A tyrosine in a loop of the target, a DUF6625 family protein from Bacteroides fragilis, presents its ring between an asparagine and a neighbouring helix, close to an exposed strand. The binder is a 66-residue minibinder placed across this surface. All structures and binding effects described here come from computational prediction, and none has been measured at the bench.

Target sequence: MNINTYKKMNKICLLEPYYGTFPNYFHLWIKSASLNPNIDFYIISDSFFPYELPPNIFLINMSLGEIKERLENAIGVSIKLPQPYKLCDYKPAYGLIFDDIVSKYDYWGWCDPDIIFGDLSLIFNKETLNEFDVIGGAGSMTIFKNTDFLKRCFLYTNPSIPSFSFDEIRCTSQSMIFDEWGAVNRTT

Starting binder: VAIFLLNLKEATQEQLVEVLQYLFPGIEVSEIQEVVQEAYEENPDSDDPEDIYAEIFAELMARRRR

That tyrosine is the target's Y25, and the binder's third helix lies over it and the nearby H27 and L28. The binder's first helix meets target S32, L35 and I116, while its N-terminal segment forms backbone hydrogen bonds along target D114 to D119 and also contacts the target's C-terminal end. Mutations always refer to the binder, and the starting design is the initial running best.

## Variant 1: position 57

Changing F to Y at position 57 makes the binder more likely to bind, by the model. This third-helix ring rests against target H27 and L28 both before and after. The added hydroxyl may suit the partly polar surroundings, though it has no evident hydrogen-bond partner. Elsewhere, binder Y22 gains a hydrogen bond to the backbone of target L35. Y57 is carried forward.

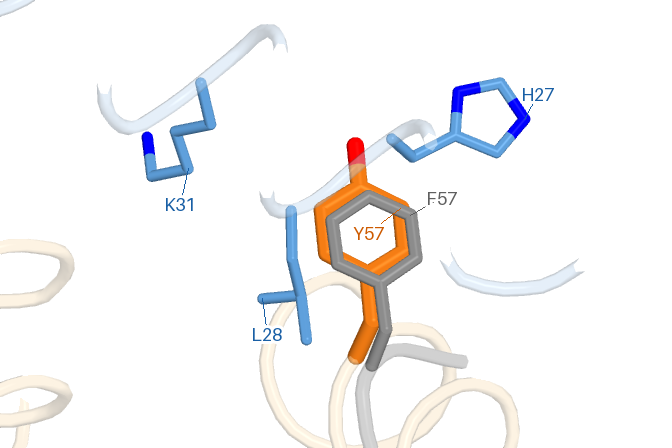
F to Y at position 57 beside target H27, L28 and K31, with the old side chain gray, the new one orange and target residues blue. The close-ups each come from a single predicted structure, whose polar contacts are dashed; the text goes by what most predictions agree on, which may be fewer bonds.

## Variant 2: positions 22 and 24

With Y to F at position 22 and F to W at position 24, the model rates binding as more likely. F22, in the first helix, gives up that hydrogen bond but stays against target L35, G118 and D119. In the following loop, W24 reaches target L28 as well as K31. The larger ring plausibly buries more nonpolar surface, but the two effects cannot be separated. Both mutations are kept.

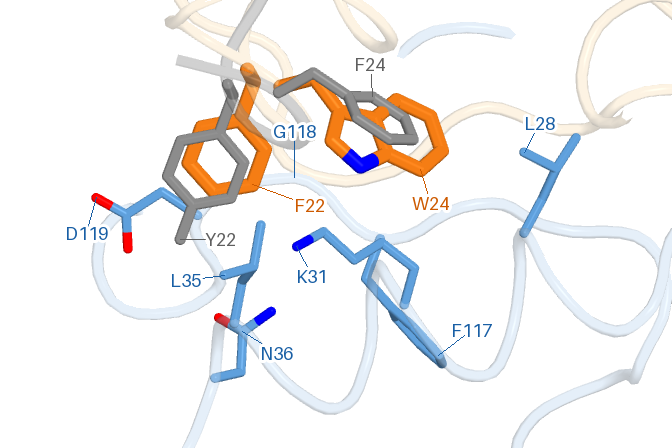
Y to F at position 22 and F to W at position 24, near target L28, K31, L35, G118 and D119.

## Variant 3: positions 2, 19 and 27

Together, A to R at position 2, V to L at position 19 and I to V at position 27 leave the binder less likely to bind, by the model. R2 gains a salt bridge with target D119 and firmer contact with L122, and position 27 stays off the interface. L19 meets target I116 as valine did, but binder L23 loses I116, perhaps crowded by its larger neighbour. The running best stands.

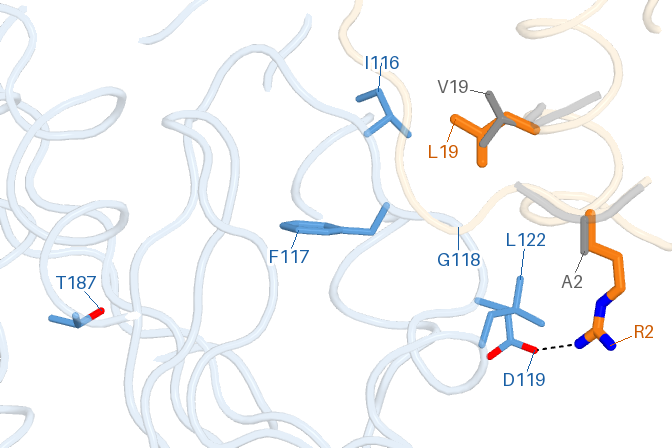
V to L at position 19 and A to R at position 2, near target I116, D119 and L122.

## Variant 4: position 53

Y to M at position 53 lowers the predicted likelihood of binding. The third-helix tyrosine lies against target Y25, whereas methionine shifts to L28. Binder A54 also loses target N24, and binder L23 loses L35. A flat, rigid ring probably seats this helix better than a flexible chain does, and Y53 stays.

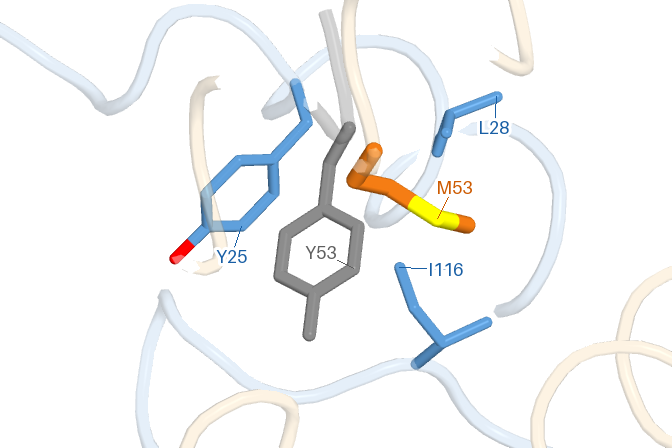
Y to M at position 53, with target Y25, L28 and I116.

## Variant 5: position 19

The binder is less likely to bind, by the model, with V to E at position 19. Glutamate still reaches target I116 from the first helix, but it brings a charge to a hydrophobic contact, which likely costs solvation. Binder K9 picks up target D114, while binder F4 loses L122. Valine remains.

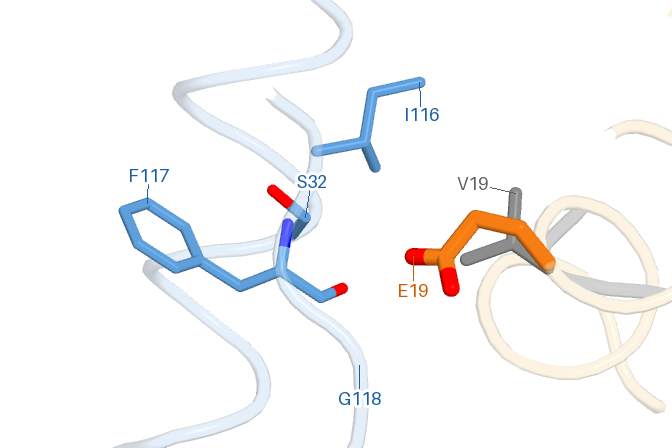
V to E at position 19, near target S32, I116, F117 and G118.

## Variant 6: positions 2 and 18

Pairing A to W at position 2 with E to R at position 18 makes predicted binding less likely. For all its size, W2 only grazes target L122. In the first helix, E18 forms a salt bridge with target R186, which the like-charged R18 cannot replace. Binder I3 also loses its backbone hydrogen bond to target D119, and binder L23 slips off I116. Neither mutation is retained.

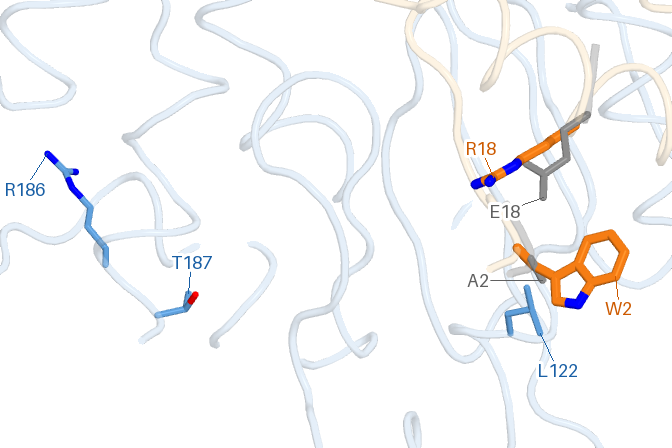
A to W at position 2 and E to R at position 18, with target L122, R186 and T187.

## Variant 7: positions 23 and 54

L to R at position 23 and A to E at position 54 give a variant far less likely to bind, by the model, which can no longer place it reliably on the target. In the running best, L23 nestles among target K31, S32, L35 and I116, and A54 sits against N24. Both mutations put long, charged side chains into close packing, so either could be responsible. Both are discarded.

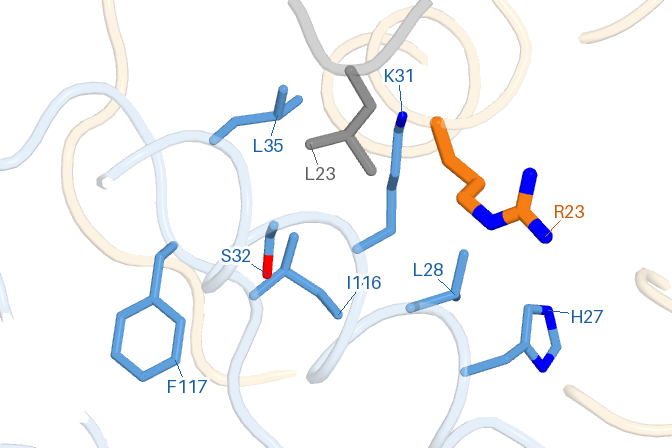
L to R at position 23, among target K31, S32, L35 and I116.

## Variant 8: positions 2, 64 and 65

The model judges binding more likely after A to R at position 2, R to E at position 64 and R to A at position 65. Near the end of the third helix, E64 forms a salt bridge with target K31, where arginine had no lasting contact. R2 merely brushes target L122 this time, and position 65 stays clear. Binder N7 loses its hydrogen bond to target S140, and binder L23 loses I116. Better charge matching near K31 is a plausible explanation, and all three mutations go forward.

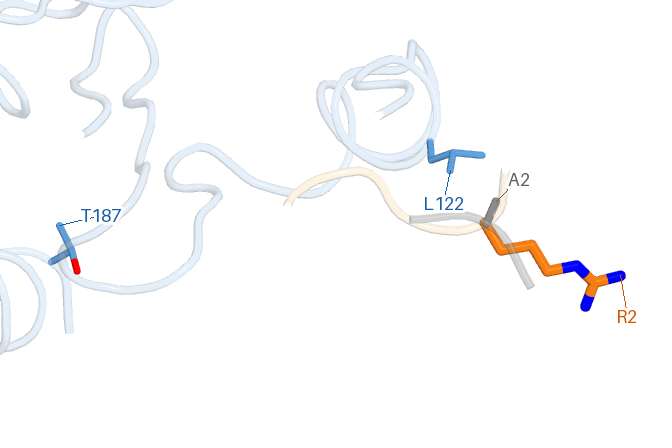
A to R at position 2, beside target L122 and T187.

## Variant 9: position 53

On this new background, Y to M at position 53 is less likely to bind, by the model. Methionine now touches both target Y25 and L28, and binder N7 regains its bond to S140. However, binder E64 loses its salt bridge and binder L8 loses target I115. Simply reaching Y25 seems insufficient to replace the ring, so tyrosine is retained.

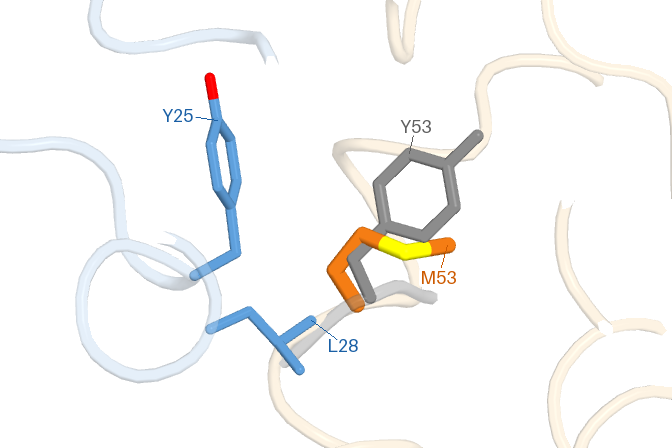
Y to M at position 53, next to target Y25 and L28.

## Variant 10: positions 27 and 64

Combining I to M at position 27 with E to R at position 64 reduces the modelled likelihood of binding. Loop position 27 has no persistent target contact with either side chain. Restoring R64 removes the salt bridge to target K31, which supports a preference for an acid here, although an effect of M27 on the binder's fold cannot be excluded. The running best is unchanged.

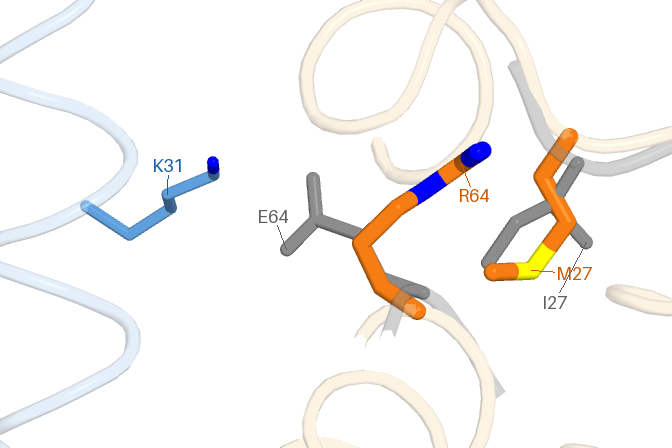
E to R at position 64 and I to M at position 27, with target K31.

## Variant 11: positions 1, 5 and 45

V to Q at position 1, L to A at position 5 and D to G at position 45 yield a binder more likely to bind, by the model. Q1 loses valine's faint contacts, and loop position 45 remains away from the target. In the strand, L5 presses against target I115, F117 and M141, which A5 only skims. Binder K9 gains a salt bridge with target D114, while binder I3 loses its backbone bond to D119 and binder L8 loses I115. A smaller residue may let the strand settle differently, but the contacts do not clearly explain the gain. All three are adopted.

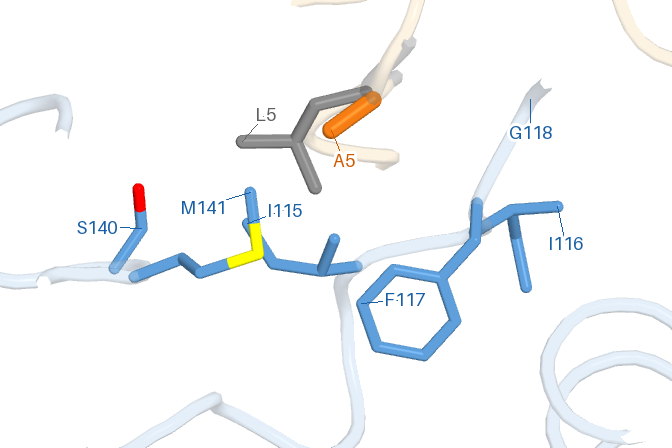
L to A at position 5, near target I115, F117 and M141.

## Variant 12: positions 2, 24 and 53

Binding becomes less likely in the model with R to K at position 2, W to F at position 24 and Y to M at position 53. K2 has a weaker hold on target L122, and F24 keeps target K31 but loses L28. M53 still meets target Y25, though binder A54 no longer does. Reduced aromatic coverage is a reasonable explanation, without singling out one mutation. None is kept.

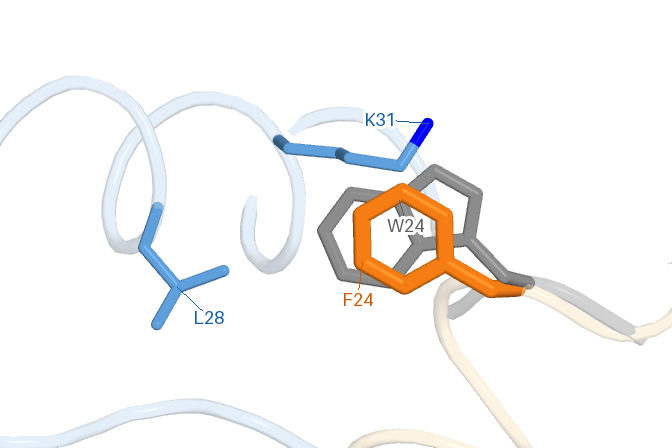
W to F at position 24, beside target L28 and K31.

## Variant 13: positions 6 and 9

With L to D at position 6 and K to E at position 9, the binder is far less likely to bind, by the model. D6, a poor strand former, loses the backbone hydrogen bond to target I116, and E9 loses the salt bridge to target D114. Both new acids could also be repelled by D114. Binder F4 and A54 lose target L122 and Y25, respectively. L6 and K9 stay.

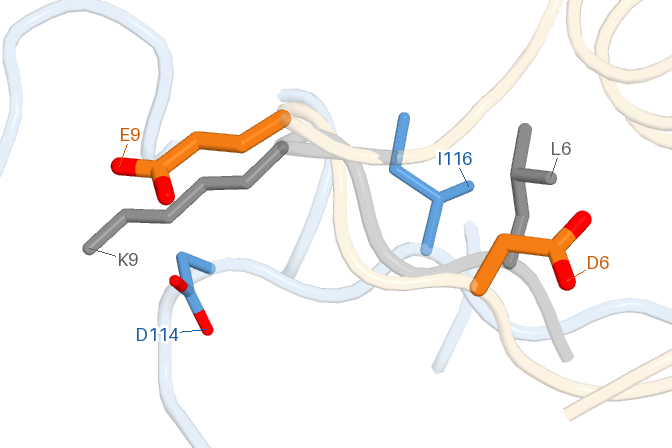
L to D at position 6 and K to E at position 9, with target D114 and I116.

## Variant 14: positions 2, 6 and 57

R to L at position 2, L to I at position 6 and Y to M at position 57 make binding less likely, by the model. L2 maintains contact with target L122, and I6 keeps the backbone bond to I116 while adding packing there. However, binder L8 loses its packing against target D114, and binder K9 loses its salt bridge. M57 holds target H27 and L28 but misses K31, which tyrosine reaches. Either region could account for the decline, and the variant is set aside.

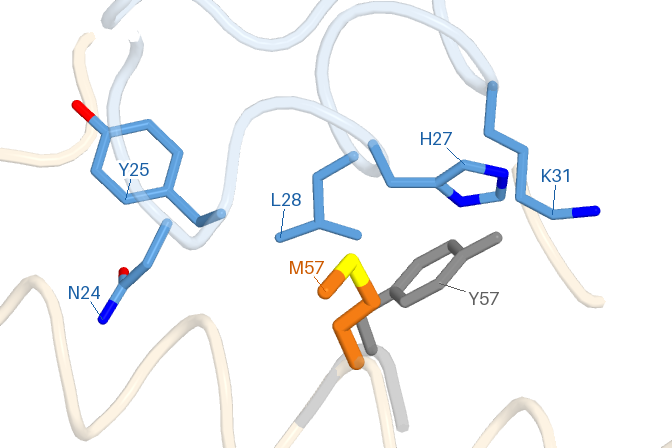
Y to M at position 57, near target H27, L28 and K31.

## Variant 15: positions 4, 49 and 53

The variant with F to P at position 4, P to L at position 49 and Y to M at position 53 is about as likely to bind as the running best, by the model. P4 preserves the backbone bond to target G118 and contact with L122 and I123, but loses L120 and M141. Position 49 stays off the target, and M53 touches Y25 and L28. Since M53 alone was unfavorable earlier, the other mutations may compensate, though the contacts do not show how. The running best holds.

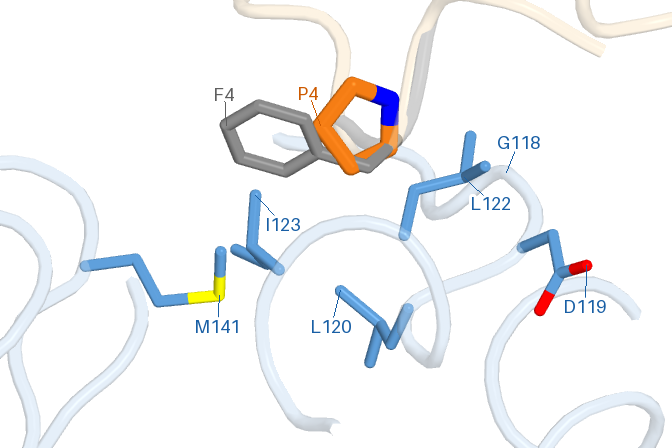
F to P at position 4, with target G118, L120, L122, I123 and M141.

## Variant 16: positions 22 and 50

F to P at position 22 and E to D at position 50 leave the predicted likelihood of binding essentially unchanged. P22 only brushes target L35, giving up G118 and D119. The shorter D50, in the third helix, keeps target Y25 but loses P23 and the hydrogen bond to N24's backbone. Binder V19 regains target I116 and binder A54 loses Y25. The lost contacts may be dispensable, but neither mutation is carried forward.

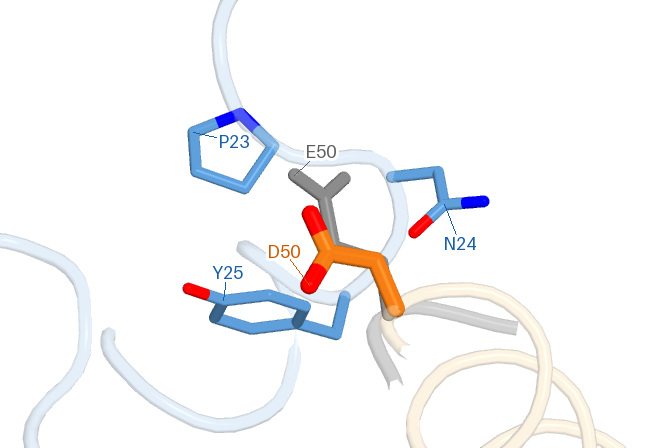
E to D at position 50, beside target P23, N24 and Y25.

## The resulting design

Variant 11 is the overall best. It is far more likely to bind than the starting design, by the model, and its interface is predicted with confidence.

Final binder: QRIFALNLKEATQEQLVEVLQFLWPGIEVSEIQEVVQEAYEENPGSDDPEDIYAEIYAELMAREAR

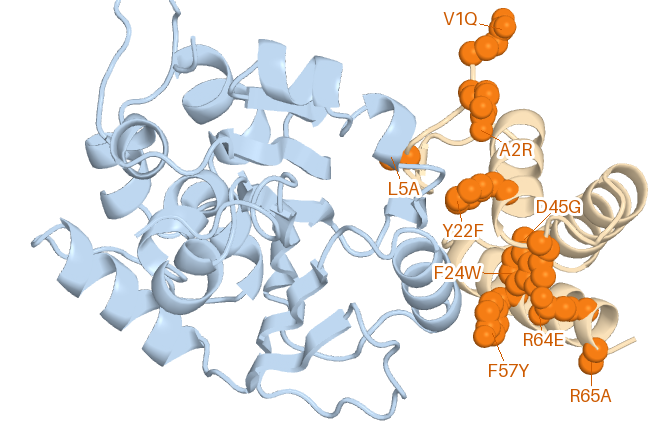
The final complex, with the target pale blue, the binder pale orange and side chains that differ from the start as orange spheres.

## What this target wants

The predictions favor a binder segment running along the target's strand, with backbone hydrogen bonds from binder positions 4, 6 and 8 to target G118, I116 and D114. Hydrophobic side chains occupy these positions, alanine suffices at 5, and lysine at 9 complements target D114.

Over the adjoining helix and loop, they favor aromatic residues: W24 against target L28 and K31, Y53 against Y25, and Y57 against H27, L28 and K31. Binder L23 and the small A54 complete the packing, and binder D51 hydrogen-bonds to target N24. An acid at 64 appears useful, though its salt bridge to K31 does not persist in the final interface. The side chains at 4, 22 and 50 look more negotiable.

The predictions argue against glutamate at 19 and, generally, methionine at 53. The steepest predicted losses come from paired mutations that put charges into the packed positions 23 and 54, or acids at 6 and 9 near target D114.